# Designing a nanobody against a Bacillales zinc-binding protein

The target, a zinc-binding protein from Bacillales: MNRTKLPIVYSCSGCSSAAQTANMIAVKMDRENVAEMSCIAGVGGDVKPLVKMAKSGREIIAIDGCMLSCCKSSLSRHEVKPKHHFVLSDFNIPKLMGKDPNPELFSNAYSQILEQTRISN

The starting nanobody, numbered sequentially rather than by an antibody scheme: EVQLVESGGGLVQAGGSLRLSCAASGFISSDDYMGWYRQAPGKQRVVVASINGEDKTFYPDSVKGRFTISRDNAKNTVYLQMNSLKPEDTAVYYCAKLDVEEGDYFHWGQGTQVTVSS

Computed backbone of the complex, before any changes:
């Protein structure tokens, strides 16, 4: 499969239930071949090949767990603006420290994000 | 043990309105998230409205502007006002509680059928 035609998805890397939900969504998009997940830590750390991928002109989906928007901020260091930016607190997904993602909230958020990006389930 | 009981479902013509009620028994913390979900035949159960402990609401685009969640904590009751109903709103509607402080656990009602005829 030619993955270079897929959008690139980035997620925040925090430890809260909301941040981990964001990560799970990005991974699922990648495994289902509806987006290619890339490394936000590399973009935030100015790692040249990962910054080059972020600046490739491909459609970008950024998923943050909360209003701090670390994923979007990392992209903005390199003047990259995602076409789609999702903040999971806007979906009423709670940010719980020391807790894992809730499966029902994850499944619902995944479906909503696919719909809003016009990606078929 | 919390029990959630939905009421107010039924048959309605397209363009019409319904108001669903969800009565809760047992303790509901003011920090708990409450919500309404729906499940159409052959589809997954999806959120149509939620309200958190700060009364912040969420609606998916498919119902935003038509559906309104509210709650009355004194009565342990959550409402869903559904306006401008469409045939695609036909589903079983469930009230749900997410226990934020004691385990991130969902509690579900038995559901109430809403049927919107064209």

Every structure, gain and loss described here is a computational estimate, not a measurement.

## CDR2 and target residues S89 to N92

Under S50R, K56H and G103P, predicted affinity for the target goes down sharply. In the starting nanobody, S50 hydrogen-bonds to target N92, while K56 forms a salt bridge with target D90 and a hydrogen bond to the backbone of target S89. The mutant has no reliable pose, so explanations are inferences: arginine may crowd N92, and the shorter, mostly neutral histidine may miss D90. The starting sequence remains the working design.

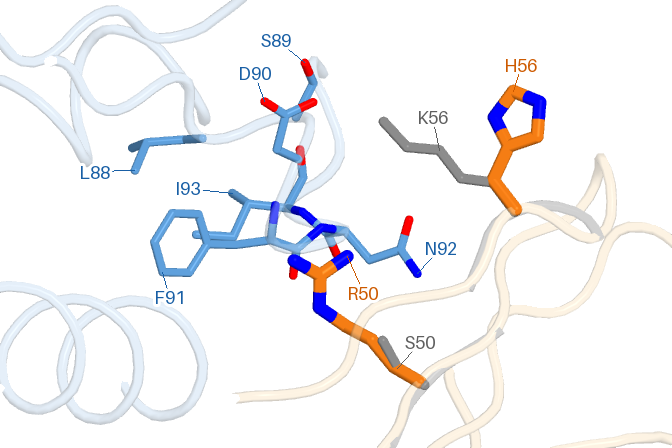
S50R and K56H overlaid on the earlier pose near target S89, D90 and N92, with old side chains gray, new ones orange and target residues blue. These views use one predicted model apiece and draw its polar contacts as dashes; the text goes by what most predictions agree on, which may be fewer bonds.

With K56H, T57I and G103Y in place, the binder is predicted to fall far short of the working design. Binder T57 and G103 only graze target N92 and K99, respectively. Losing the lysine's salt bridge is again a plausible cause, although the mutant cannot be placed with confidence.

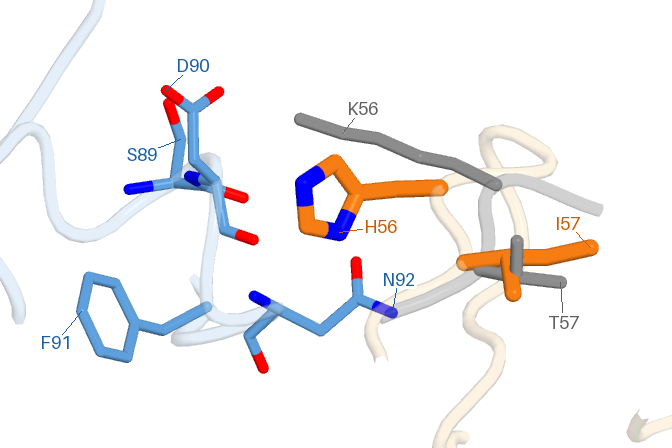
K56H and T57I overlaid on the earlier pose near target D90 and N92.

## The CDRs along target residues N92 to N102

D31R, V100T and D104N together seem to enhance computed affinity. Binder T100 rests against target L96, which valine scarcely reached. Binder N104 keeps the aspartate's contacts with target L96 and N102 and adds a hydrogen bond to the backbone of target D100, plausibly because an amide can donate where a carboxylate cannot. Binder position 31 makes no lasting contact before or after.

Elsewhere, binder E101 gains a backbone hydrogen bond to target K99, while binder Y33 loses contact with target P94 and binder R45 loses its salt bridge to target E104. All three mutations enter the working design and share the credit.

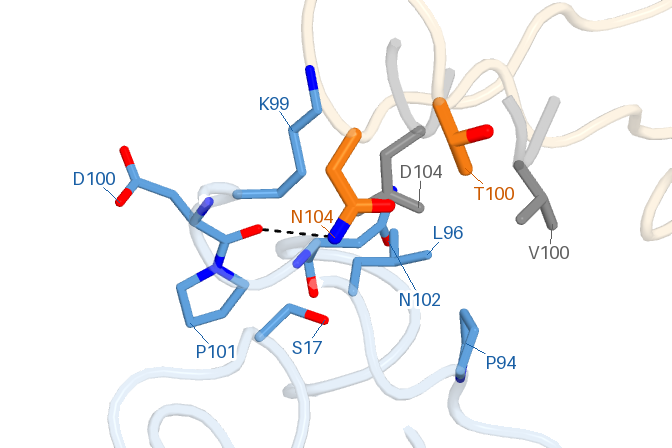
D104N and V100T beside target L96, D100 and N102.

The next mutant carries I51V, G103Y and N104D, and its predicted affinity is much worsened. No dependable pose emerges. Binder I51 hardly meets target N92, whereas restoring aspartate at 104 removes the likely donor to the target D100 backbone, which may explain part of the loss.

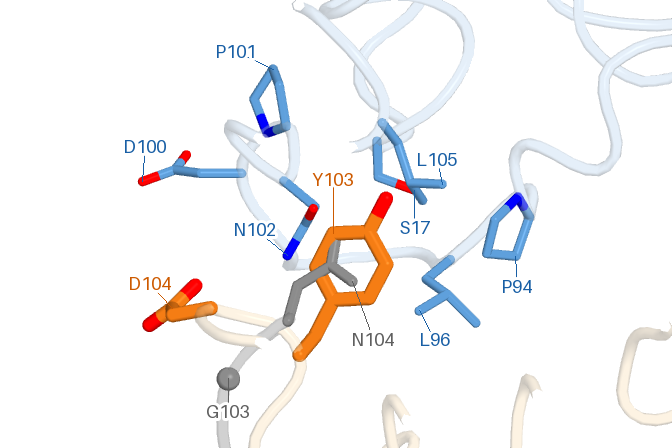
N104D and G103Y beside target L96, D100 and N102.

As a result of N52S, K56H and F58V, much predicted affinity is lost. In the working design, N52 hydrogen-bonds to target N92, K56 pairs with target D90, and F58 lies against target F91, N92 and Q112. Shortening all three side chains probably undermines this patch, and the mutant's position is uncertain.

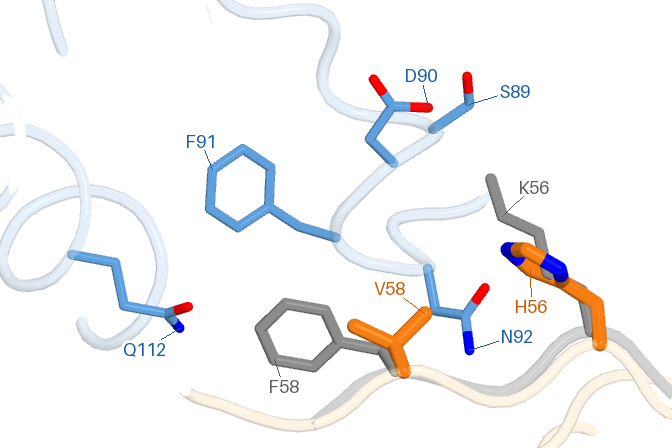
F58V and K56H overlaid on the earlier pose near target D90, F91 and Q112.

Judged against the working design, the modelled hold of the S50M and G103W mutant is far looser. Two very small residues, beside target N92 and K99, become bulky, and no clear pose results. Methionine also lacks the hydroxyl that suits serine to the N92 amide.

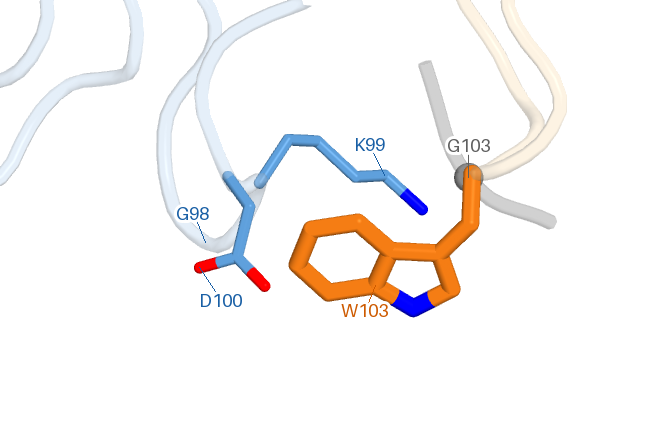
G103W overlaid on the earlier pose near target G98, K99 and D100.

Under T57H, T100E and N104W, computed affinity drops steeply. The mutant's contacts are unresolved, but tryptophan is unlikely to fit where binder N104 bonds to target D100 and N102. Glutamate at binder position 100 would also put a charge against hydrophobic target L96.

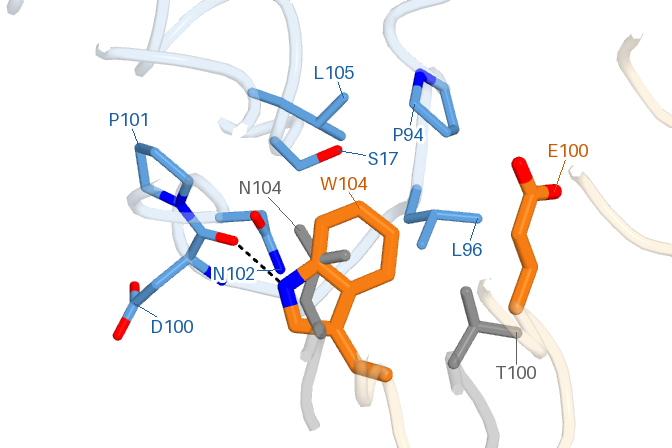
N104W and T100E beside target L96, D100 and N102.

With S50Q, T57E and F106Y in place, the binder is expected to underperform the working design by a wide margin. Glutamine can hydrogen-bond but may be too long for the serine's place beside target N92. Tyrosine adds a hydroxyl where binder F106 meets target N102, E104 and L105, with unknown effect because the pose is unreliable.

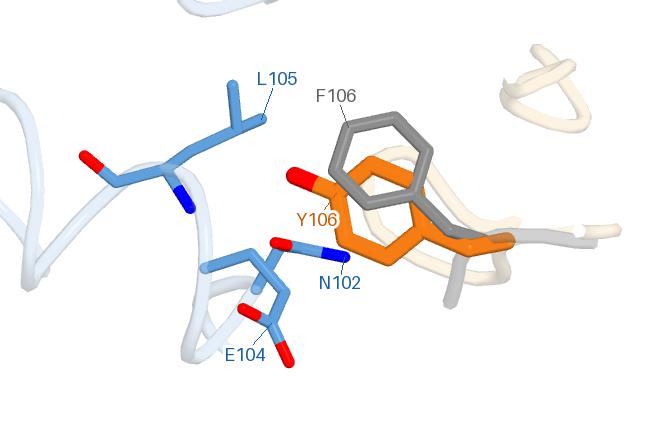
F106Y overlaid on the earlier pose near target N102, E104 and L105.

N52K, T100K and N104M seem to diminish predicted affinity greatly. Compact polar residues facing target N92, L96 and D100 give way to long, flexible ones. The loss of both asparagines' side-chain hydrogen bonds may be why no convincing pose appears.

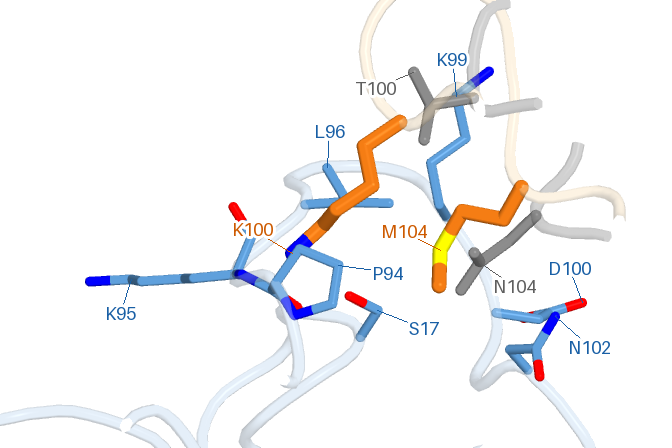
N104M and T100K overlaid on the earlier pose near target L96, D100 and N102.

For S50Q, F58Y and G103S, computed affinity is greatly worsened. The mutations touch the ring beside target F91, the glycine near target K99 and the serine bonded to target N92. The new contacts cannot be assigned, but repeated losses whenever binder S50 is enlarged make that change a suspect.

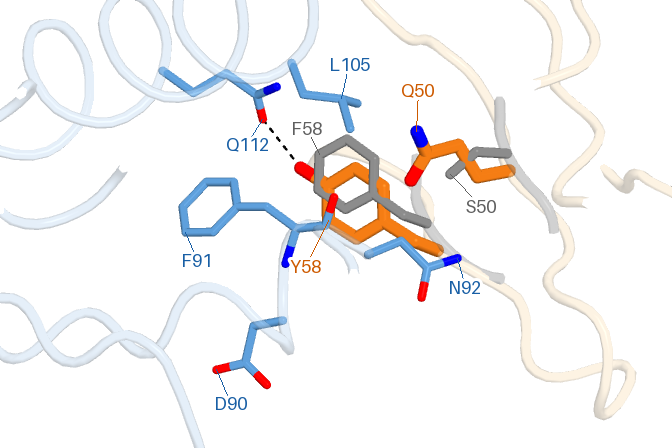
F58Y and S50Q beside target F91, N92 and Q112.

As a result of K56R, E101R and G103F, predicted affinity is lost, though less drastically. Binder R56 keeps the salt bridge to target D90 and the backbone bond to target N92, but not the bond to target S89, suggesting that charge does only part of lysine's job. Binder R101 loses the backbone bond to target K99, and binder F103 finds no steady partner. Elsewhere in the binder, N104 slips off target L96 and Q44 gains a hydrogen bond to target S107.

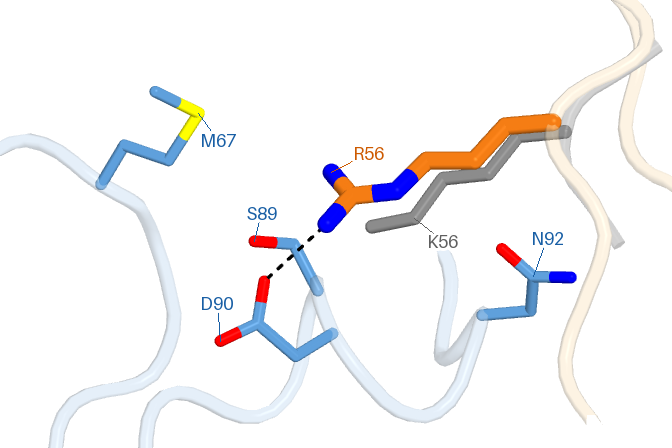
K56R beside target S89, D90 and N92.

## Packing around target F91, P94 and L105

Compared with the working design, the S50R, L98Q and E101D mutant has a far looser predicted hold. Binder L98 sits against target P94, a nonpolar contact that glutamine should suit less well, and arginine may again crowd target N92. The mutant has no trustworthy pose in which to check either idea.

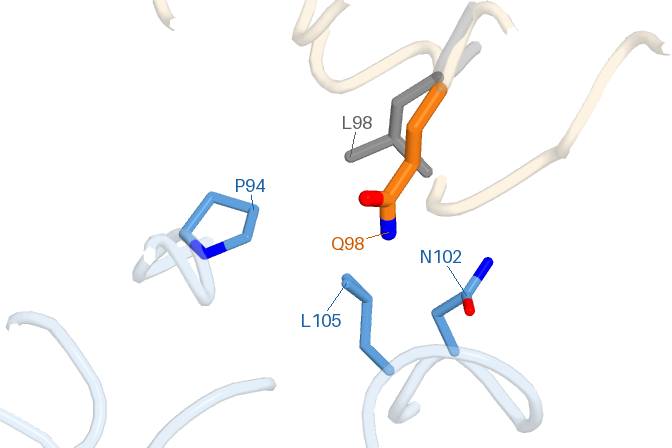
L98Q overlaid on the earlier pose near target P94 and L105.

Under F58Y, Y105D and F106L, predicted affinity goes up. Binder Y58 keeps the ring's packing against target F91 and N92 and now hydrogen-bonds to target Q112. Binder L106 still meets target N102 and E104 but leaves target L105, which binder L98 now reaches. Binder residue 105 only brushes target N102 in either form.

All three mutations join the working design. Since tyrosine is accepted here, the earlier loss involving F58Y more likely came from S50Q or G103S.

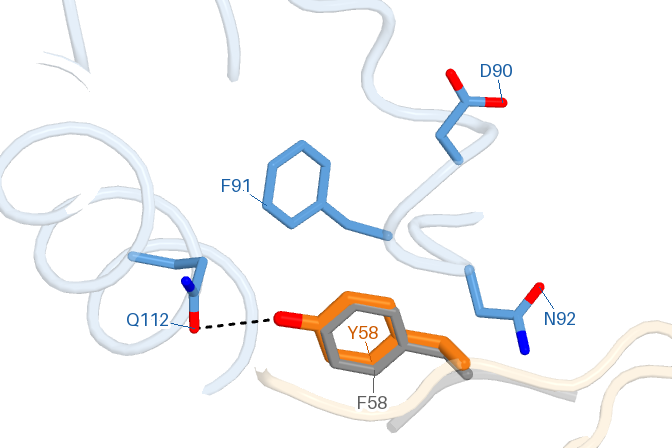
F58Y beside target F91, N92 and Q112.

With Y33R and G103R in place, the binder is predicted to trail the working design badly. Binder Y33 lays its ring against target N92, and arginine may not reproduce that surface. A positive charge at binder position 103 could also repel target K99, though the pose is too uncertain to tell.

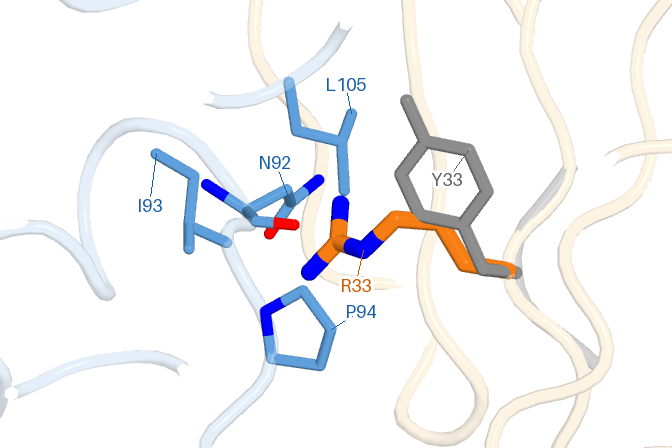
Y33R overlaid on the earlier pose near target N92 and P94.

I51T and L98V seem to diminish modelled affinity severely, leaving no credible pose. Valine may be too short to span target P94 and L105 as leucine does. Binder I51 has little contact with the target, so any effect of threonine may be indirect, through the support of CDR2.

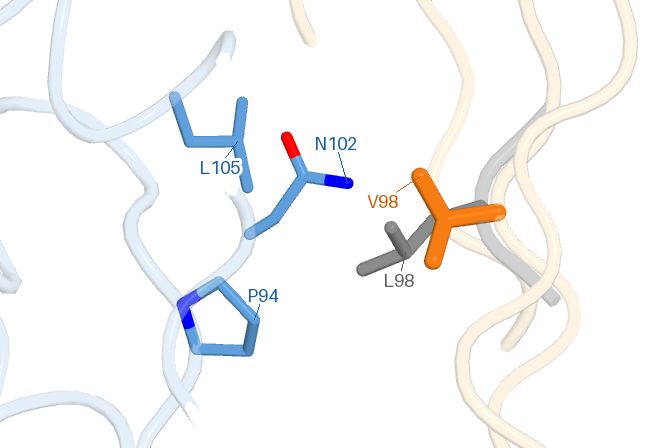
L98V overlaid on the earlier pose near target P94 and L105.

The next mutant carries Y58M and D105N, and its predicted affinity is improved. Binder M58 retains the packing on target F91 and N92 without the hydrogen bond to target Q112, and binder N105 still only skims target N102. Binder Q44 also loses its hydrogen bond to target S111, so the contacts do not explain the gain. Both mutations are carried forward.

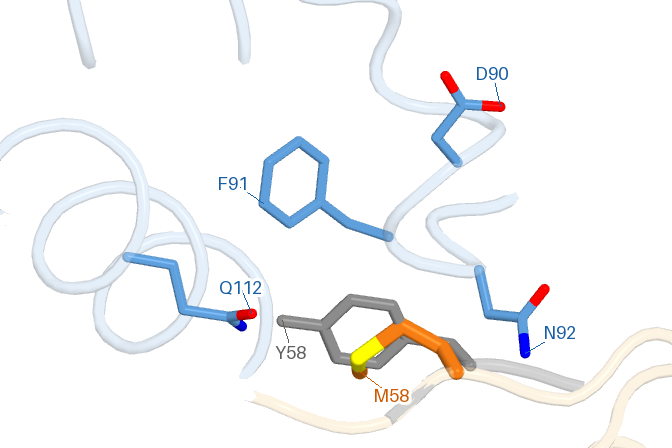
Y58M beside target F91, N92 and Q112.

As a result of N105L and L106H, a large amount of computed affinity is lost. Binder L106 nestles against target N102 and E104, where the more polar histidine may fit poorly, while leucine at binder position 105 may be left exposed. The mutant cannot be positioned reliably, and the working design stands.

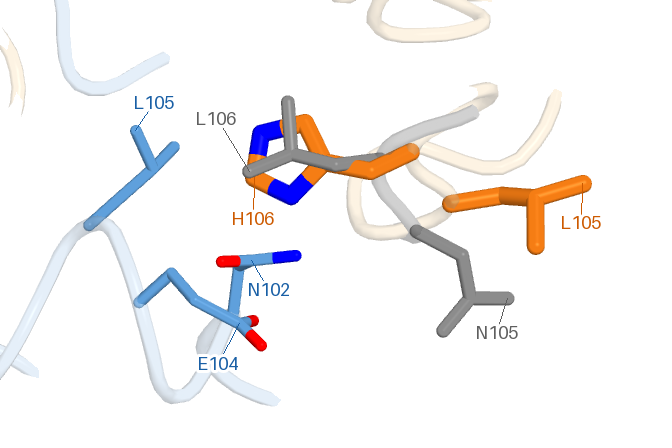
L106H and N105L overlaid on the earlier pose near target N102, E104 and L105.

## The whole interface

The best design overall: EVQLVESGGGLVQAGGSLRLSCAASGFISSRDYMGWYRQAPGKQRVVVASINGEDKTMYPDSVKGRFTISRDNAKNTVYLQMNSLKPEDTAVYYCAKLDTEEGNNLHWGQGTQVTVSS

It carries D31R, F58M, V100T, D104N, Y105N and F106L. Its predicted binding is far better than that of the starting nanobody, with moderate confidence in the modelled interface.

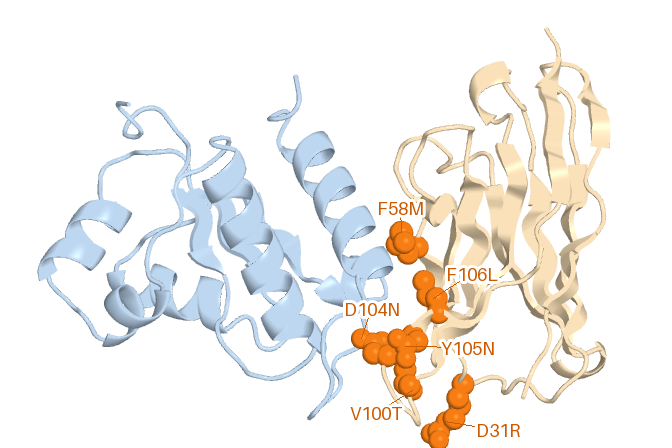
The final complex, with the target pale blue, the binder pale orange and side chains that differ from the start as orange spheres.

Because every mutant combines changes, preferences at single positions are inferences. Around target N92, the predictions favor a binder with aromatic Y33, small polar S50 and N52, and a packing residue such as methionine at 58, with K56 reaching target D90 and S89. In CDR3 they favor L98 against target P94 and L105, T100 against target L96, N104 bonding to target D100 and N102, and L106 against target N102 and E104. Framework R45 and V47 make backbone bonds to target N108, and framework W108 rests on target E104.

The predictions weigh against enlarging binder S50, replacing its K56 or G103, shortening L98 or making it polar, and exchanging N104 for an acidic or bulky residue.